# Reading the surface of a Chryseobacterium nuclease

The surface we are looking at is a patch of helices and an adjoining loop, where greasy side chains sit among polar and charged ones. It belongs to a Chryseobacterium protein, or possibly one domain of it, from a nuclease family of the HNH/ENDO VII superfamily with a conserved AHH motif. Our binder is a helical minibinder of 72 residues.

Here is the target: MAKEFEQAHHLIPIELITNQKVGEFIRKAINGGFEFNGKINAKWLKQFSSKFEHLKDGVHASHPQYTNRVVDFIENTVKTELGKSLSQVSKQEAKEVLEIVSQSLDEIITVNKNMKINDIIF

And here is the starting binder: MKLTKEQKEKLKSLVNSKSEDENEKKIIKEFIKAAIKDEEAYEYMKELFGSVPQESIDYLIKLTLEVDEEMQ

The predicted pose of the binder on its target:
Amino acid sequence: MAKEFEQAHHLIPIELITNQKVGEFIRKAINGGFEFNGKINAKWLKQFSSKFEHLKDGVHASHPQYTNRVVDFIENTVKTELGKSLSQVSKQEAKEVLEIVSQSLDEIITVNKNMKINDIIF
Amino acid sequence: MKLTKEQKEKLKSLVNSKSEDENEKKIIKEFIKAAIKDEEAYEYMKELFGSVPQESIDYLIKLTLEVDEEMQ
């Protein structure tokens, strides 16, 4: 049996900080006080040990479908909560939206804890 | 922006050194500006985030915010 262990993940993936669609919004949120490397944006996830050695060095697993769904989720949350485009929100609004987004992603992943993160639909 | 393997390795080394030298920071900041606009640079930025330790990630976030201020 493969060994099981937990590794910390950014709920809102780090690569989005320069993303063309949401990067400016995320940077605005960080300037508004969103703790991107803080506990609110972190979740410990189970991994299997077949690649345990390389995971010890902090290498992040690829999850491009999850990342794309997070982009859409941010855009939809801004529309749903504020009725605005991403460019129209204040730094404080951006911070609060990302706090909502990170909390929602935490719940989504918890409900789907037996699925690979890239396979979760939302 | 297209990067050779050698350029990618140099960039990763500079990031991991967490240099405060303004010329070295400028090299990294030009890449960050490219990653915001160019899909190939963005894809390498993803690889870079996935291949460096946390303190290098913190350094990259700091420089990205500096780039954002400079572009205003």

Every structure and outcome we discuss comes from a computer model, and none is an experimental measurement. Each trial edits the best design so far, which we call the parent sequence, and is judged against it.

## Trial 1: Ile36→Lys/Met45→Trp/Gln54→Glu

With Ile36→Lys/Met45→Trp/Gln54→Glu, the binder is predicted to hold the target less firmly. The edits add a positive charge to helix 2, a bulky ring to helix 3 and a negative charge to helix 4. Neither the starting binder nor this variant can be placed reliably on the target, so we have no contacts to explain the drop. We keep the original.

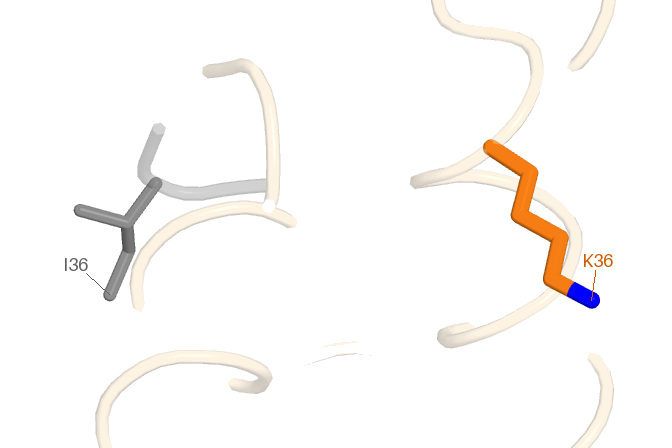
Ile36→Lys, with the old binder laid onto the new pose and no target residue near enough to draw; close-ups show old side chains in gray, new ones in orange and target residues in blue. Throughout, dashed lines are the polar contacts of just the one model drawn; the description keeps to bonds found in a majority of the models.

## Trial 2: Gln54→Ile

Carrying Gln54→Ile, the binder is predicted to bind more strongly than the parent sequence. We now have a credible pose, in which Ile54 on helix 4 rests against Asn37 in the target's loop. A compact, branched hydrocarbon may give that loop a firmer surface than flexible, polar glutamine does. We carry Ile54 forward.

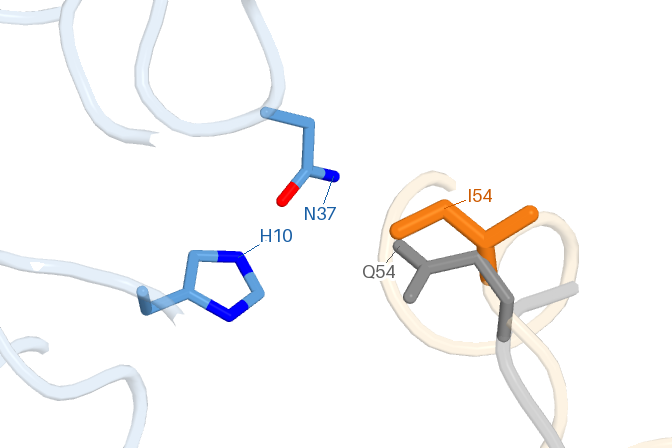
Gln54→Ile, shown with target His10 and Asn37.

## Trial 3: Tyr42→Asn

For Tyr42→Asn, the computed verdict on binding is an improvement. On helix 3, tyrosine lies against target Thr18 and Asn19, and hydrogen-bonds to Asn19 and the backbone of Glu15. The shorter asparagine instead hydrogen-bonds to Thr18 and its backbone. A small amide may suit this polar spot in the present pose, though the contacts alone don't tell us why the trade pays. Asn42 stays.

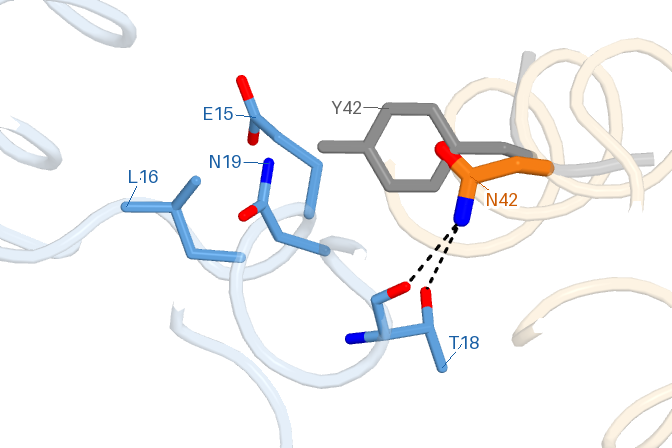
Tyr42→Asn, shown with target Glu15, Leu16, Thr18 and Asn19.

## Trial 4: Asn42→His/Phe49→Leu/Thr64→Gln

As long as Asn42→His/Phe49→Leu/Thr64→Gln is included, we expect the binder to fall far short of the parent sequence. In the parent, Asn42 bonds to target Thr18, Phe49 on helix 3 lies against Ile14, and Thr64 on helix 4 meets Arg27. The variant has no dependable pose. Removing an aromatic ring from a hydrophobic contact could be costly, but we cannot separate the edits here, and we keep none.

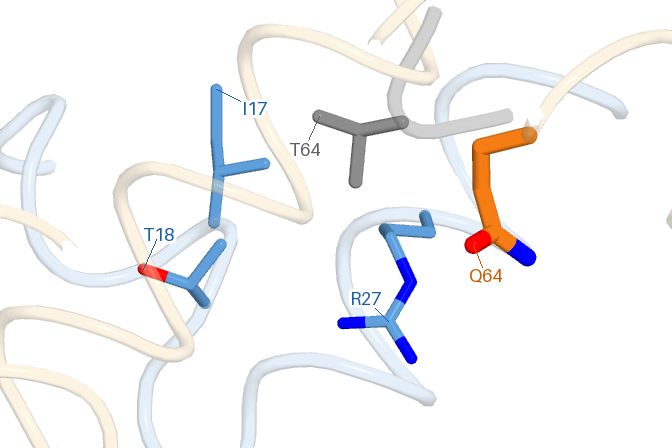
Thr64→Gln, with the variant laid onto the earlier design's pose, beside target Ile17, Thr18 and Arg27.

## Trial 5: Ile36→Leu/Ile57→Leu/Asp68→Leu

What Ile36→Leu/Ile57→Leu/Asp68→Leu does to predicted binding is reduce it sharply. The parent's Ile36 touches target Thr18, while on helix 4 Ile57 touches Ile14 and Asp68 forms a salt bridge with Arg27. Leucine reshapes the first two side chains and removes the charge from the third. The model no longer settles on a pose, and any of these edits could be responsible. The parent stands.

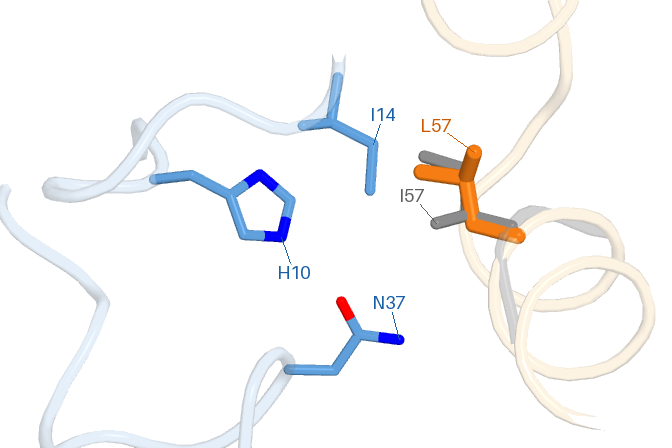
Ile57→Leu, shown with target His10, Ile14 and Asn37.

## Trial 6: Glu39→Gln/Asn42→Arg/Lys46→Leu

Relative to the parent sequence, Glu39→Gln/Asn42→Arg/Lys46→Leu makes a far poorer binder in the prediction. All three sit on helix 3. In the parent, Glu39 only grazes target Gln20, Asn42 bonds to Thr18, and Lys46 lies against Glu15 and His60, with a backbone hydrogen bond to the latter. The variant's placement is uncertain. Losing a positive charge beside acidic Glu15 may hurt, as may fitting in a long arginine. We drop the set.

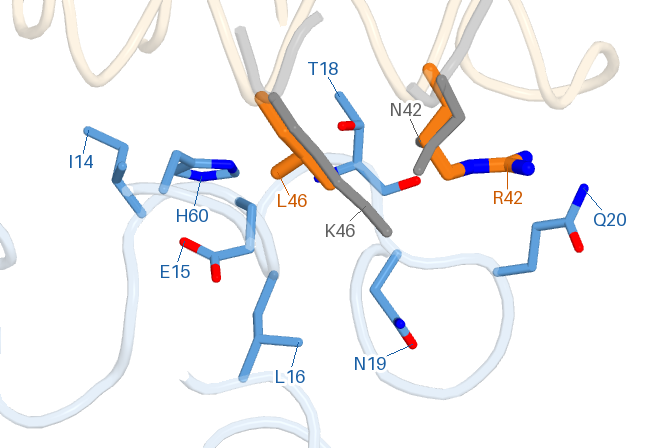
Lys46→Leu and Asn42→Arg, with the variant laid onto the earlier design's pose, beside target Ile14, Glu15, Leu16, Thr18, Asn19, Gln20 and His60.

## Trial 7: Met45→Leu/Gly50→Met/Ile57→Ser

With Met45→Leu/Gly50→Met/Ile57→Ser, the modelled binder holds the target far more firmly. On helix 3, Leu45 settles against target Thr18, which methionine only brushes, and Met50 reaches Glu15, where glycine makes no lasting contact. On helix 4, position 57 trades packing on Ile14 for a serine hydrogen bond to Asn37.

Notice that the neighbours respond too. Binder Phe49 gains target Ile17, and Ile61 gains Phe36. Meanwhile binder Ile36 leaves Thr18, Lys37 loses its backbone bond to Gln20, and Asn42 keeps only its bond to the Thr18 backbone. Helices 3 and 4 seem to seat better, but the credit belongs to the edits as a group. All three go forward.

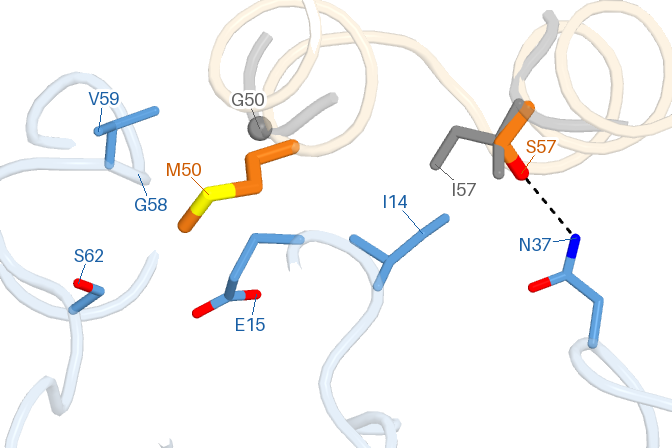
Gly50→Met and Ile57→Ser, shown with target Ile14, Glu15, Asn37, Gly58, Val59 and Ser62.

## Trial 8: Glu47→Asp/Asp68→His

Carrying Glu47→Asp/Asp68→His, the binder is expected to be much weaker than the parent sequence. Shortening residue 47 on helix 3 removes a faint touch on target His60. His68 still lies against Arg27 and hydrogen-bonds to it, but the salt bridge is gone, and binder Phe49 loses target Ile17. The missing charge pair is our likelier suspect, although the edits come together. Neither is kept.

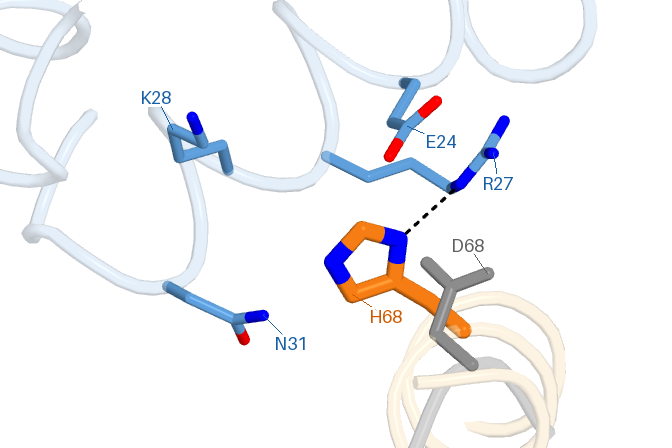
Asp68→His, shown with target Glu24, Arg27, Lys28 and Asn31.

## Trial 9: Leu45→Arg

For Leu45→Arg, the computed verdict is much worse binding. Leucine fits against target Thr18, whose methyl group offers a small nonpolar surface. With arginine, no reliable pose remains. We can infer that a long, charged side chain is hard to accommodate at this point on helix 3. We keep leucine.

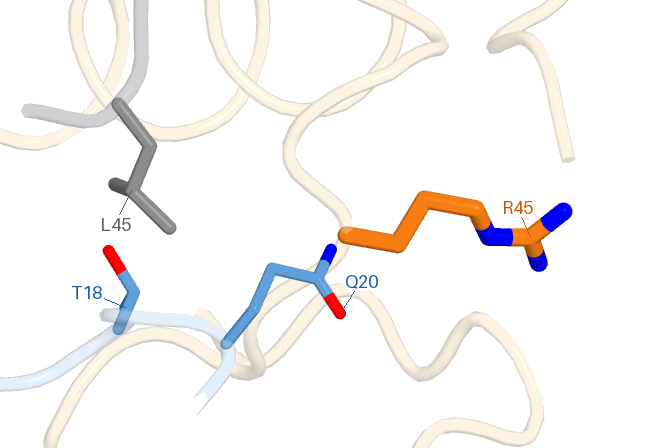
Leu45→Arg, with the variant laid onto the earlier design's pose, beside target Thr18 and Gln20.

## Trial 10: Ile54→Gly

As long as Ile54→Gly is included, the binder is predicted to underperform the parent sequence. Isoleucine presses against target Asn37, whereas glycine scarcely reaches it. Glycine also tends to loosen a helix. Since isoleucine has now beaten both glutamine and glycine, nonpolar bulk seems useful here, and it stays.

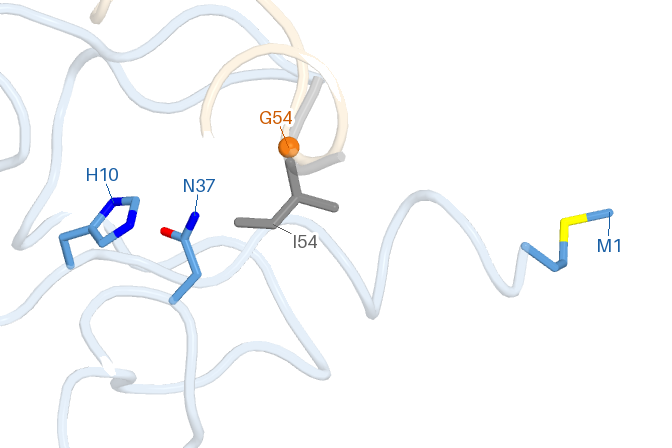
Ile54→Gly, shown with target Met1, His10 and Asn37.

## Trial 11: Asp58→His

What Asp58→His does to modelled binding is cut it severely. At first glance little changes, since either residue on helix 4 touches and hydrogen-bonds to target Asn37. But look at the neighbours: binder Ile54 and Ser57 both lose Asn37, and Phe49 loses Ile17. The larger ring appears to keep its own contact at their expense. We retain aspartate.

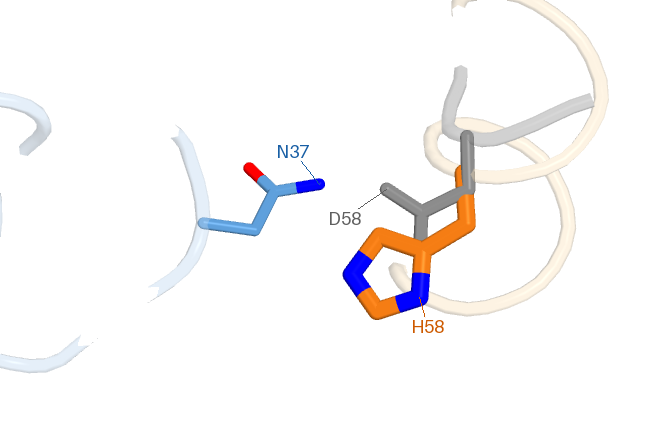
Asp58→His, shown with target Asn37.

## Trial 12: Met50→Glu

Relative to the parent sequence, Met50→Glu gives a far poorer predicted binder. Neutral methionine can lie along target Glu15, but glutamate brings one negative charge close to another, and repulsion is the natural explanation. The pose shifts: binder Ile36 and Asn42 recover their earlier contacts with Thr18, while Phe49 comes away from Ile17. Met50 stays.

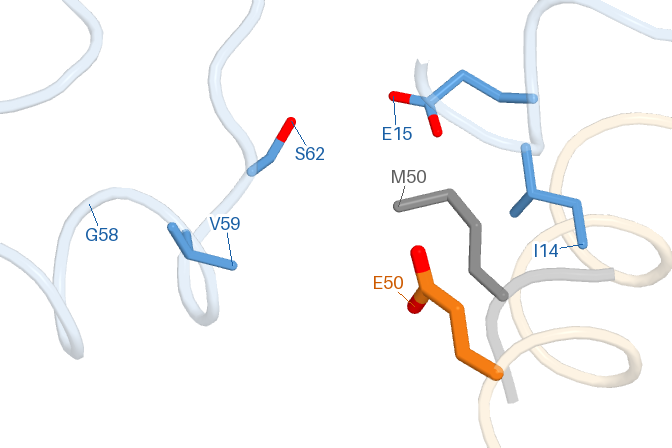
Met50→Glu, shown with target Ile14, Glu15, Gly58, Val59 and Ser62.

## Trial 13: Asn42→Tyr

With Asn42→Tyr, the binder is predicted to hold the target about as firmly. The hydrogen bond to the backbone of target Thr18 gives way to ring packing on the same residue. This reverses the edit from trial 3 at no apparent cost, so asparagine's advantage seems to depend on the surrounding interface. With nothing gained, the parent stands.

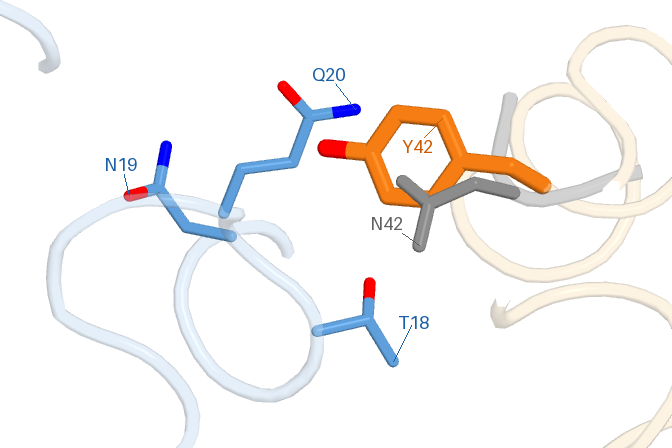
Asn42→Tyr, shown with target Thr18, Asn19 and Gln20.

## Trial 14: Leu45→Tyr/Thr64→Val/Leu65→Asn

Carrying Leu45→Tyr/Thr64→Val/Leu65→Asn, the binder is much weaker than the parent sequence, according to the model. In the parent, Leu45 meets target Thr18, Thr64 just brushes Arg27, and Leu65 on helix 4 nestles against Arg27, Ile30 and Asn31. The variant finds no convincing pose. A bulky ring at 45 or a polar amide at 65 could each spoil the packing, and we cannot tell which matters. We discard all three edits.

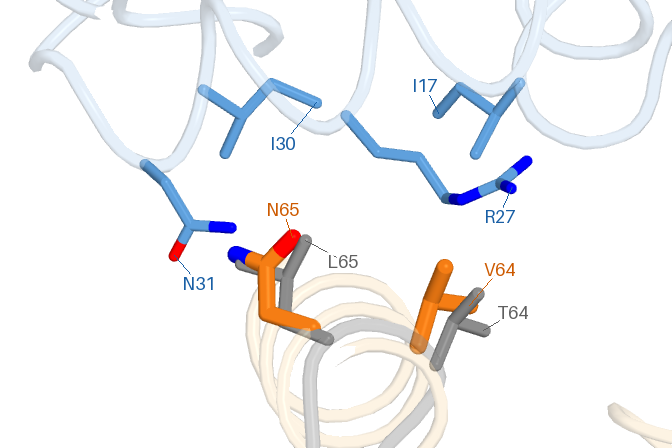
Leu65→Asn and Thr64→Val, shown with target Ile17, Arg27, Ile30 and Asn31.

## Trial 15: Asp68→Trp

For Asp68→Trp, the predicted verdict is a steep decline in binding. Tryptophan still lies against target Arg27 but cannot form the salt bridge, and binder Leu65 loses target Asn31. This time the edit stands alone. Together with the leucine and histidine variants, it suggests that this position needs its negative charge. Asp68 remains.

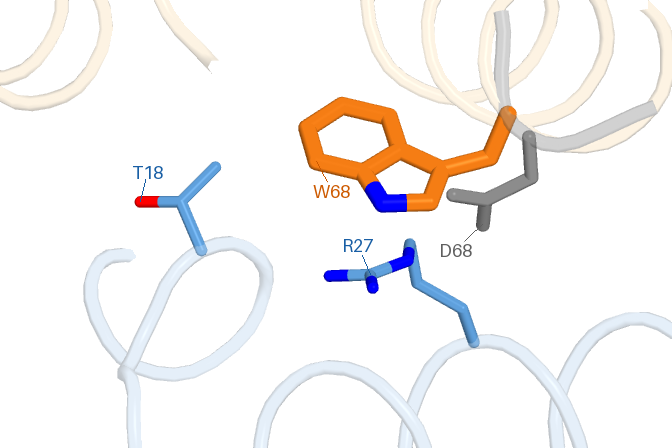
Asp68→Trp, shown with target Thr18 and Arg27.

## Trial 16: Asn42→His/Thr64→Gln

As long as Asn42→His/Thr64→Gln is included, we expect the binder to outbind the parent sequence. Histidine preserves the hydrogen bond to the backbone of target Thr18, and the longer Gln64 lies against Arg27, which threonine hardly reaches. Binder Ile61 loses target Phe36. We keep both edits without knowing each one's share.

Recall that this pair fares badly alongside Phe49→Leu in trial 4. That casts suspicion on losing Phe49, though the different parent prevents a clean comparison.

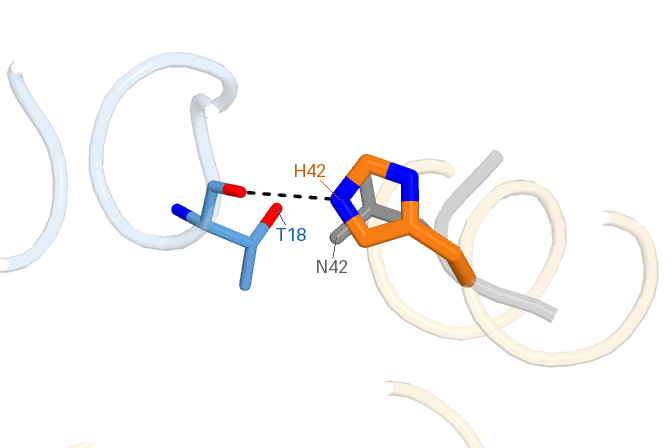
Asn42→His, shown with target Thr18.

## What this target wants from a binder

The best design is the one from trial 16: MKLTKEQKEKLKSLVNSKSEDENEKKIIKEFIKAAIKDEEAHEYLKELFMSVPIESSDYLIKLQLEVDEEMQ

It differs from the start by Tyr42→His/Met45→Leu/Gly50→Met/Gln54→Ile/Ile57→Ser/Thr64→Gln. Its predicted binding is far better, and the model is confident of its interface.

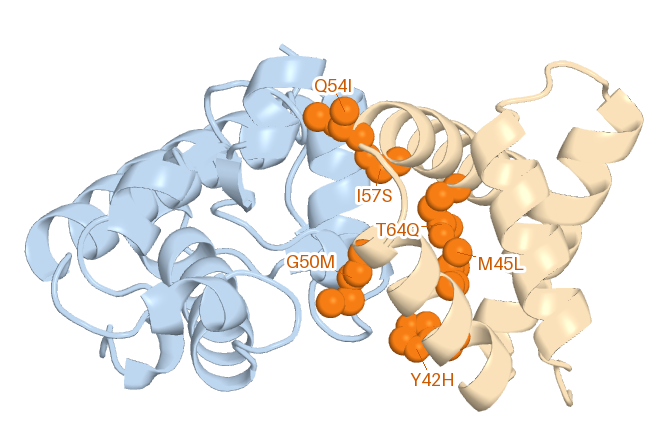
The whole final complex, with the target in pale blue, the binder in pale orange and side chains that differ from the start as orange spheres.

On binder helix 3, the predictions favor nonpolar packing: Leu45 on target Thr18, Phe49 across Ile14, Ile17 and Thr18, and Met50 along Glu15, which Lys46 also touches. Position 42 is more forgiving, with histidine, asparagine and tyrosine each workable beside Thr18.

On helix 4, they favor nonpolar Ile54 against target Phe5 and Asn37, with small hydrogen-bonding side chains, Ser57 and Asp58, also meeting Asn37. Further along, Ile61 covers target Ile17 and Ile30, and Leu65 rests on Arg27 and Asn31. Gln64 and negatively charged Asp68 complete the hold on Arg27.

The clearest warnings come from single edits. The predictions argue against arginine at 45, an acid at 50, glycine at 54, a histidine ring at 58 and an uncharged replacement at 68. Evidence for preserving Lys46, Phe49 and Leu65 is less direct, since they change only in combinations. Overall, the predictions favor snug nonpolar packing, flanked by compact polar groups at the target's Asn37 and a complementary charge at its Arg27.